Engineer: Which surface of the target does the binder cover? The target is a STAS/SEC14 domain-containing protein from Bernardetia, possibly just one domain of it.

Target sequence: MIHSFKTIHREEYASKKQIFDDAHTIYKNGLEKQTVQIPTENTVFFEVPFATISYIPKDSTNEEAVRKGILALEWRGDITDEQYKEVMNKLLELSYLYDTSGLLVDAMELGYVSMFARAWLMLDWMPRMQQQEIESAKLAILRTDAPMHKVGIDYVVSYLQQVLPYDCRFYVNKENAINWIFRK

Starting minibinder: SDASFILDVFLASLIRSGASDDEARRRLEAEIAESPEFTDEQKAEAREVLEQLLEWRRERDAR

In silico complex, binder last:
């Protein structure tokens, strides 16, 4: 039984026409990135009063219409635990469907989030994100005041590098974050 | 704040380390007991959240 989609051979098998008895494989084949239409313009995928998830396509002047874009999450206001899980689980689903250069989390207008929801993110959500075997991905987090002092930032970054397959950075400027995610 | 991020990461690391419930409680108290970086409210929240995370871990492991 194929338990998880890891390494190259499962993705290669996903392009085959044979039907697997494994419900996970059939479900993932139906959700493979090649089966979804990649937006060519900024597109809102999911929106509620407290959050928006959108897609920012890479500006490609030639060659390929299909380039890895950015999934962007914008938070607004105080967030309940249930709302937090709903939005982050939706982002996880979209990151599975759309191959991206990275994620942009805009927390400039984010209010209260419980310590439990934040810990849940690190303990449940991040491992599930890691299981997607994303290559060369970046995570930019926008905040009004990125942690200015290296001690706190270094500690958080060190932990995130143990649990996520992302190169993670903090920004106060959205355009700089987008430019970093798109750079090779 | 920076202190809040540190507690988030510390709580997550306790659970991922596989520490027993009692060991996790002792290590949290050692981290926060006399620390001036954390308010009494933050310490109380961290203790409450640890208990919720330990329950979550037990439910996950029992599935």
């Amino acid at each position: 039984m194929i338990h998880s989609f890891k390494t190259i051979h499962r993705e290669e098998y996903a392009s085959k026409k044979q039907i697997f008895d494994d419900a996970h494989t059939i479900y993932k084949n139906g959700l493979e990135k090649q089966t979804v239409q990649i937006p060519t313009e900024n597109t809102v995928f999911f929106e509620v009063p407290f959050a928006t998830i959108s897609y920012i396509p890479k500006d490609s002047t030639n060659e390929e219409a299909v380039r890895k874009g950015i999934l962007a999450l914008e938070w607004r206001g105080d967030i309940t635990d249930e709302q937090y899980k709903e939005v982050m689980n939706k982002l996880l689903e979209l990151s599975y469907l759309y191959d991206t250069s990275g994620l942009l989390v805009d927390a400039m207008e984010l209010g209260y989030v419980s310590m439990f929801a934040r810990a849940w993110l690190m303990l449940d959500w991040m491992p599930r994100m890691q299981q997607q075997e994303i290559e060369s991905a970046k995570l930019a987090i926008l905040r009004t005041d990125a942690p200015m002092h290296k001690v706190g930032i270094d500690y958080v970054v060190s932990y995130l590098q143990q649990v996520l397959p992302y190169d993670c950075r903090f920004y106060v400027n959205k355009e700089n974050a987008i430019n970093w995610i798109f750079r090779k | 704040s920076d202190a809040s991020f540190i507690l988030d990461v510390f709580l997550a690391s306790l659970i991922r380390s596989g520490a027993s419930d009692d060991e996790a409680r002792r290590r949290l108290e050692a981290e926060i007991a006399e620390s001036p970086e954390f308010t009494d409210e933050q310490k109380a929240e961290a203790r409450e959240v640890l208990e919720q995370l330990l329950e979550w871990r037990r439910e996950r492991d029992a599935r």

Analyst: A mostly helical, hydrophobic patch. The target's Met115, Phe116, Ala119, Met122 and Leu123 form one stretch, Tyr155 and Tyr159 lie on another, and Tyr112, Arg118 and Asp124 offer polar groups. The binder lays its first and third helices across it. All structures and binding effects here come from computation, not measurement.

Engineer: What does p.Phe5Ala do in the binder's first helix?

Analyst: That variant is expected to be a stronger binder. Phe5 rests against the target's Val156, whereas Ala5 meets Val151 and Tyr155 in a shifted pose. The binder's Asp2 also reaches Val151 and Asp8 reaches Met115, though Val9 leaves Tyr155. Removing the bulky ring may let the helix settle more comfortably. This becomes the working design.

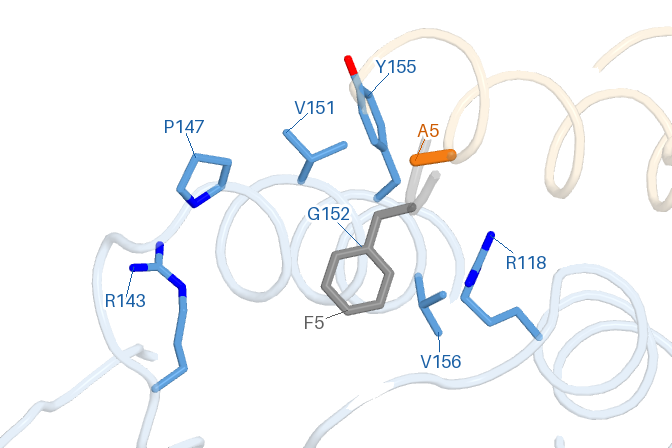
The p.Phe5Ala site near the target's Val151, Tyr155 and Val156, with the old side chain gray, the new one orange and target residues blue. Here and below, any dashes link polar atoms that lie close in one sampled model; a bond that most other predictions lack is treated as absent in the text.

Engineer: And adding p.Asp2Glu with p.Val49Leu, in the first and third helices?

Analyst: A much weaker binder is expected. In the working design, Asp2 touches the target's Val151, and Val49 sits against Met115 and Phe116. The variant has no reliable placement, so its contacts are unknown. Both side chains grow, and leucine might crowd its site, but neither mutation can be blamed individually. Both are dropped.

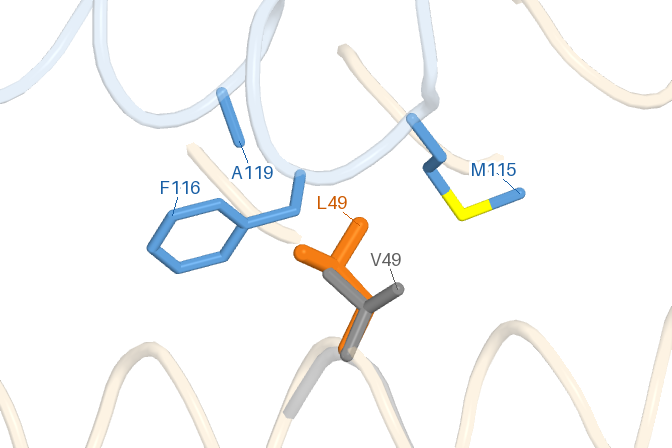
The p.Val49Leu mutation laid onto the earlier pose, beside the target's Met115, Phe116 and Ala119.

Engineer: What about p.Val49Ala?

Analyst: This is expected to be a much stronger binder. Alanine keeps valine's contacts with the target's Met115 and Phe116, and the binder's Gln52 gains a hydrogen bond to the target's Asp81. I infer that space is tight here and a lone methyl group lets the third helix fit better. Alanine also suits helices better than branched valine does. The working design takes it on.

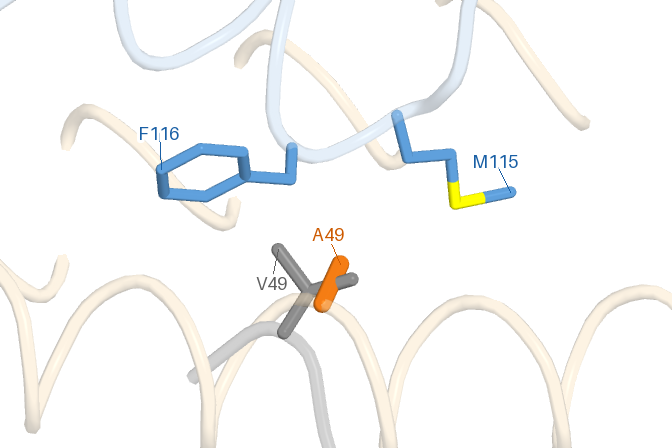
The p.Val49Ala site with the target's Met115 and Phe116.

Engineer: How does p.Leu11Pro fare, in the first helix?

Analyst: It is predicted to bind far more weakly. Proline still touches the target's Met115, as leucine does, and the binder's Ala12 picks up Ala119. However, Asp2 and Ala5 both lose the target's Val151, and Ser4 loses its hydrogen bond to Arg118. Proline cannot donate a backbone hydrogen bond, so it probably distorts the helix and displaces its first turn. Leu11 stays.

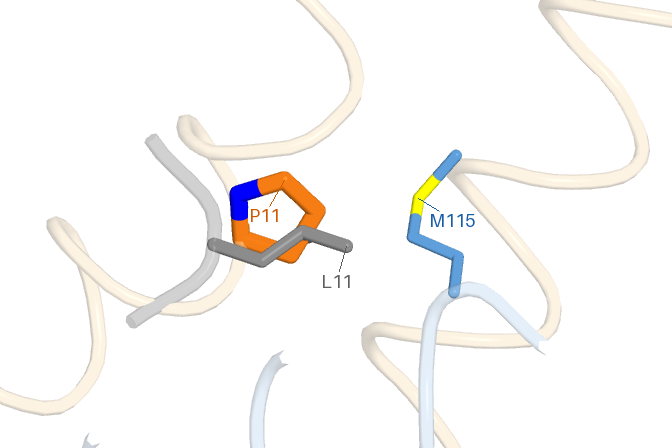
The p.Leu11Pro site next to the target's Met115.

Engineer: Suppose p.Asp2Glu is paired with p.Glu45Phe, in the third helix?

Analyst: Expect a far weaker binder. In the working design, Glu45 hydrogen-bonds to the target's Tyr112 and leans on Met115, while Asp2 touches Val151. No trustworthy pose emerges for the variant. Phenylalanine's side chain cannot make that hydrogen bond, but p.Asp2Glu also appears in the earlier pair that lacked a pose, so the cause is unresolved. Neither mutation is kept.

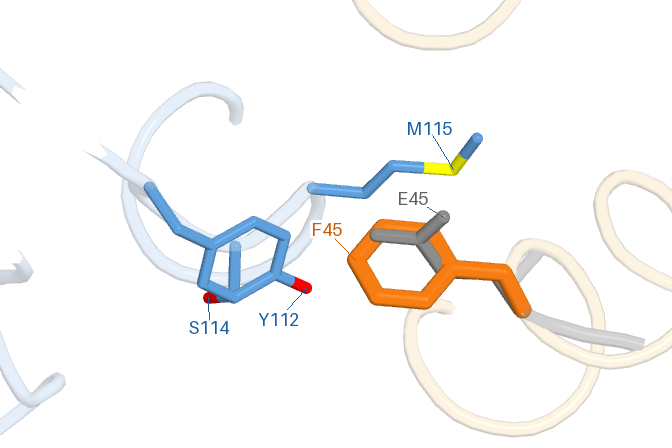
The p.Glu45Phe mutation overlaid on the earlier pose, near the target's Tyr112, Ser114 and Met115.

Engineer: And p.Glu45Lys alone?

Analyst: It is expected to be a weaker binder. Lysine preserves the contact with the target's Met115 but loses the hydrogen bond to Tyr112. Glutamate can accept a hydrogen bond from a tyrosine hydroxyl and charged lysine cannot, which suggests that this position needs an acceptor as well as a long side chain. The working design retains Glu45.

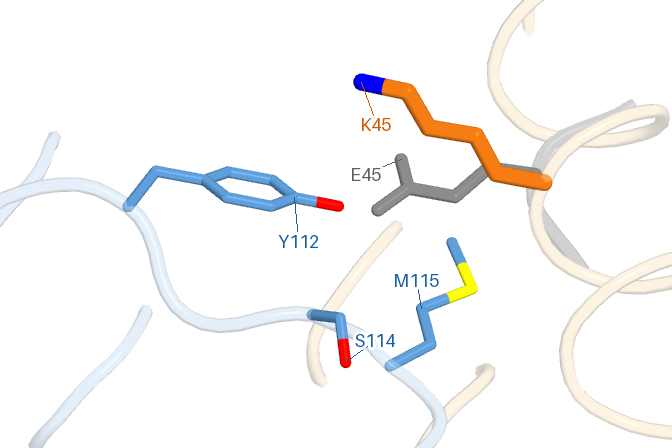
The p.Glu45Lys site with the target's Tyr112, Ser114 and Met115.

Engineer: What comes of p.Ala12Ile with p.Ser13Asn, neighbors in the first helix?

Analyst: Together they are expected to make a stronger binder. Ala12 touches the target's Met122 and Leu123, and isoleucine extends that to Ala119 and Tyr159. Ser13 has no lasting contact, while Asn13 just grazes Tyr159. Elsewhere, the binder's Glu45 nestles against Tyr112, although Ala5 loses Val151, Asp8 loses Met115 and Val9 loses Met122. Isoleucine filling a hydrophobic hollow is a plausible explanation, but no variant separates the mutations. Both join the working design.

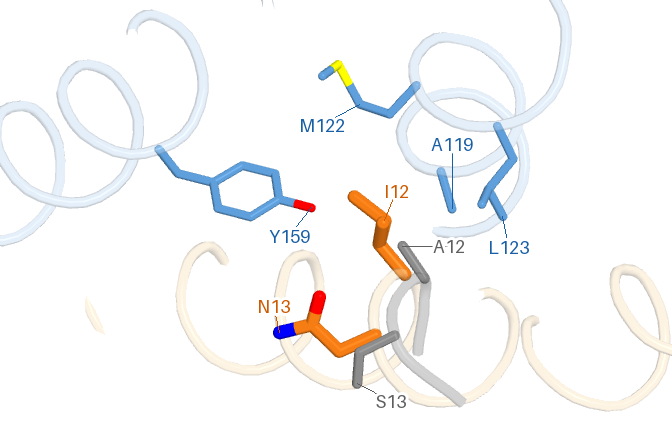
The p.Ala12Ile and p.Ser13Asn sites beside the target's Ala119, Met122, Leu123 and Tyr159.

Engineer: What about p.Ala3Pro with p.Ile6Met, earlier in that helix?

Analyst: Predicted binding is about the same. Position 3 makes no regular contact with either side chain. Ile6 only brushes the target's Tyr155, and methionine gives that up, while the binder's Asp8 gains contact with the same tyrosine. So marginal a touch seems dispensable. The working design is unchanged.

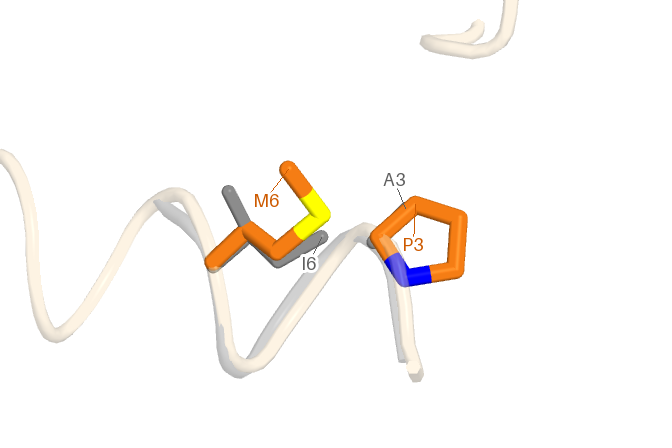
The p.Ile6Met and p.Ala3Pro sites, with the old binder laid onto the new pose and no target residue close enough to draw.

Engineer: And p.Ala3Pro by itself?

Analyst: No real change in binding is expected. The residue stays clear of the target, Asp8 again gains Tyr155, and the binder's Arg16 loses a hydrogen bond to the backbone of Met122. Proline is probably tolerated here, unlike at position 11, because a helix's first turn does not need its backbone donor. It is not carried forward.

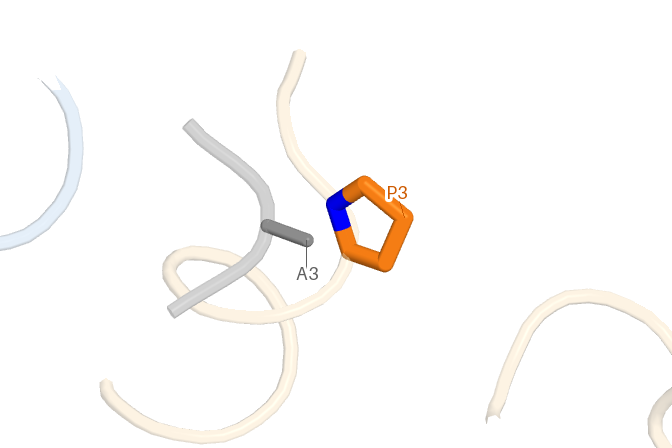
The p.Ala3Pro site, with no target residue near enough to show.

Engineer: Does p.Glu41Asp matter, in the third helix?

Analyst: The variant is expected to bind much as before. Neither side chain holds any contact with the target, and shortening glutamate preserves its charge. Glu41 remains.

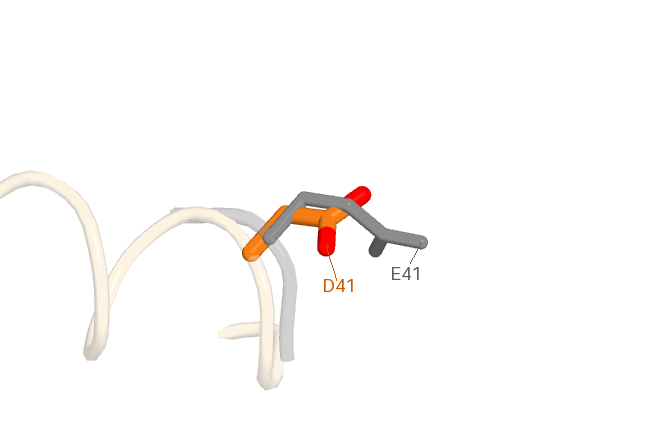
The p.Glu41Asp site, too far from the target for any of its residues to appear.

Engineer: What if p.Glu41Asp comes with p.Pro36Asp, in the loop before that helix?

Analyst: Again, the expected strength is similar. Both positions are off the interface before and after, so the added negative charge has no apparent partner on the target. The pair is set aside.

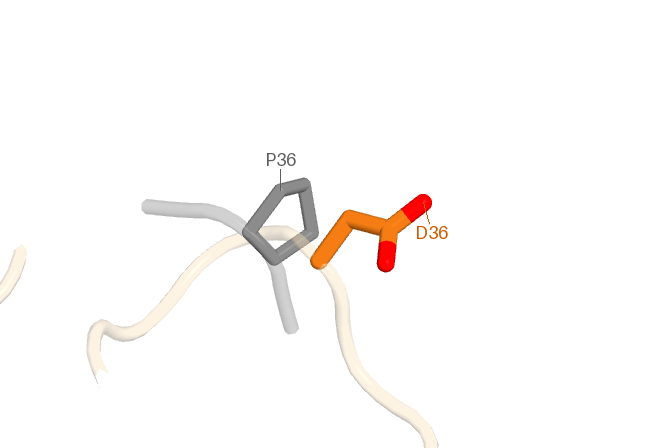
The p.Pro36Asp site, with no target residue within drawing range.

Engineer: And p.Glu41Asp with p.Ala30Arg, in the second helix?

Analyst: That is expected to be neither a stronger nor a weaker binder. Neither position engages the target, even with arginine's reach. The binder's Arg16 loses its hydrogen bond to the target's Met122 backbone, an indirect change the contacts do not explain. The working design stands.

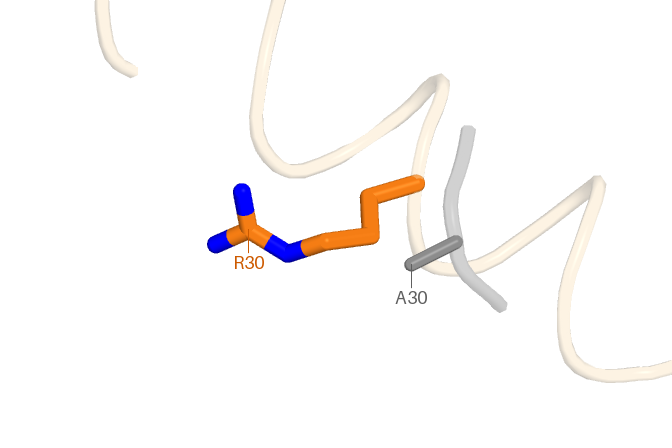
The p.Ala30Arg site, without target residues because none is close enough.

Engineer: How about reversing a third-helix charge with p.Glu48Arg?

Analyst: Binding is predicted to stay roughly level. Although position 48 adjoins the binder's Ala49, neither glutamate nor arginine makes a sustained contact with the target. That may be why reversal is tolerated here but not at Glu45. The mutation is not adopted.

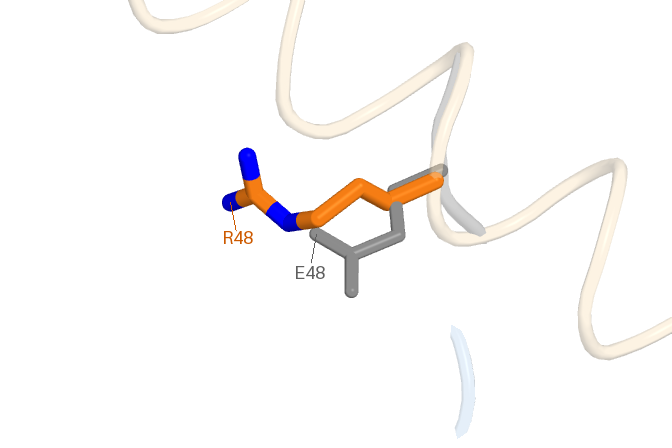
The p.Glu48Arg site, with no target residue close enough to include.

Engineer: What does p.Glu37Gln do in the loop?

Analyst: An essentially equivalent binder is expected. Glutamine removes a charge while keeping a similar shape, and neither residue settles against the target. Glu37 stays.

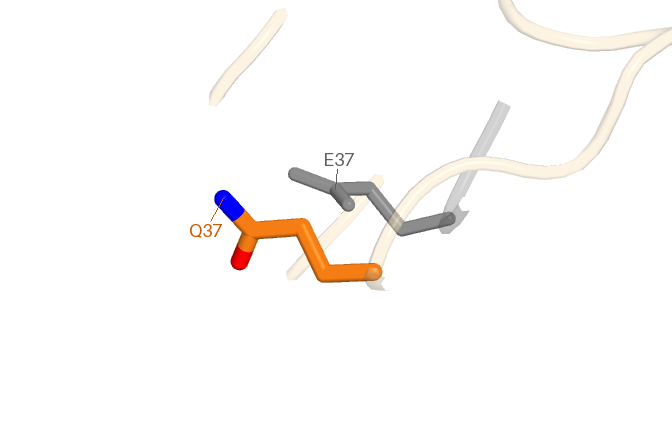
The p.Glu37Gln site, where no target residue lies near enough to draw.

Engineer: And p.Leu53Phe, in the third helix?

Analyst: This variant is expected to be a much weaker binder. Leu53 fits against the target's Phe116 and Ala119, but with phenylalanine the binder cannot be placed with confidence. Both residues are hydrophobic, so shape is the likely problem: a broad, rigid ring may not fit where leucine does. The working design keeps Leu53.

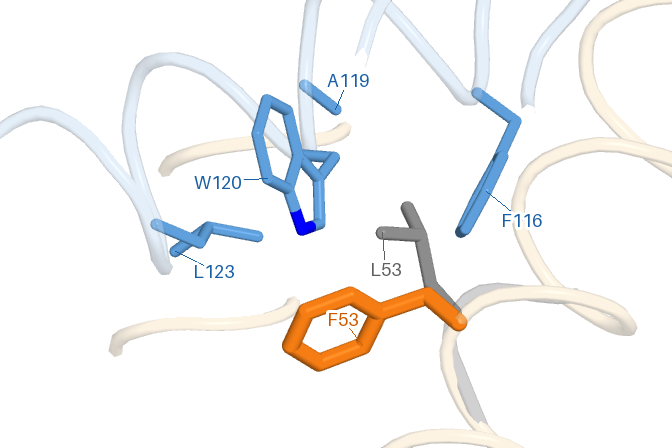
The p.Leu53Phe mutation superimposed on the earlier pose, among the target's Phe116, Ala119, Trp120 and Leu123.

Engineer: What happens when p.Leu53Phe comes with p.Trp56Tyr, a turn further along?

Analyst: Far weaker binding than the working design's is expected. Phe53 keeps the target's Phe116 but trades Ala119 for Leu123. Trp56 lies against Leu123 and Asp124, whereas Tyr56 touches Phe116, Trp120 and Asp124, hydrogen-bonding to the aspartate. Meanwhile the binder loses hydrogen bonds from Ser4 to Arg118, Arg16 to the Met122 backbone, and Gln52 to Asp81. The ring at 53 may disturb the wider fit, and tyrosine's own effect is unknown. Both mutations are dropped.

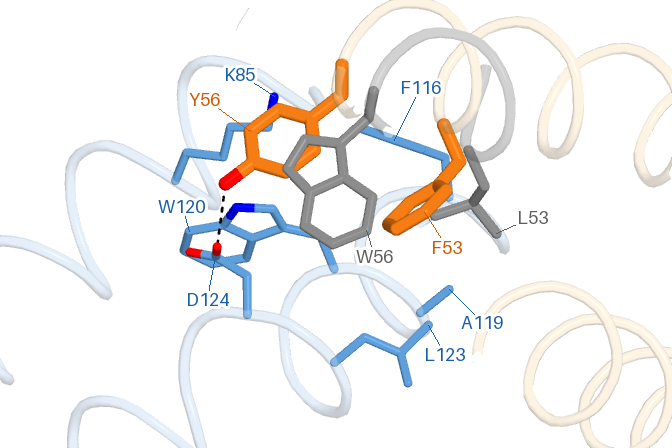
The p.Trp56Tyr and p.Leu53Phe sites near the target's Phe116, Ala119, Trp120, Leu123 and Asp124.

Engineer: Which design is best overall?

Analyst: The one combining p.Phe5Ala, p.Val49Ala, p.Ala12Ile and p.Ser13Asn. It is expected to be a much stronger binder than the starting design, and its interface is confidently predicted.

Final sequence: SDASAILDVFLINLIRSGASDDEARRRLEAEIAESPEFTDEQKAEAREALEQLLEWRRERDAR

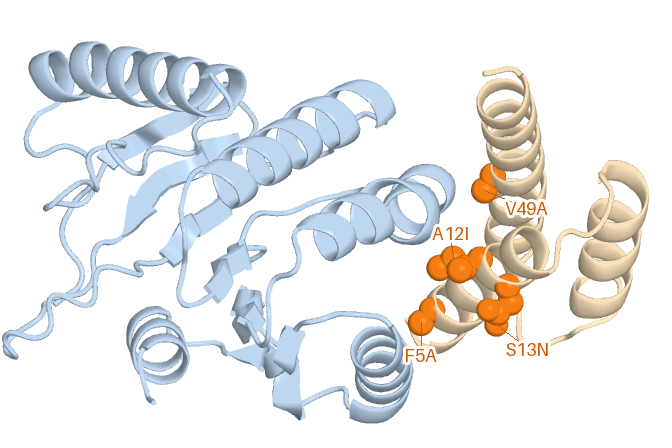
The final complex, with the target pale blue, the binder pale orange and side chains that differ from the start as orange spheres.

Engineer: So what does this target want from a binder?

Analyst: The predictions favor hydrophobic side chains sized to their sites. On the binder's first helix, Leu7 and Leu11 cover the target's Met115, Val9 meets Tyr155, and Ile12 and Ile15 cover the area around Leu123, with Ile12 supported only alongside Asn13. On the third, Leu53 meets Phe116 and Ala119, and Trp56 meets Leu123 and Asp124. Small alanine is preferred at 5 and especially at 49.

Around that core, they favor keeping polar partners: binder Glu45 for the target's Tyr112, Gln52 for Asp81, Arg16 for Tyr159, and Ser4 and a salt-bridging Asp8 for Arg118. They argue against proline at 11, lysine at 45 and phenylalanine at 53, and leave Glu2, Phe45 and Leu49 suspect, though never examined singly. The mutations away from the interface offer no predicted gain.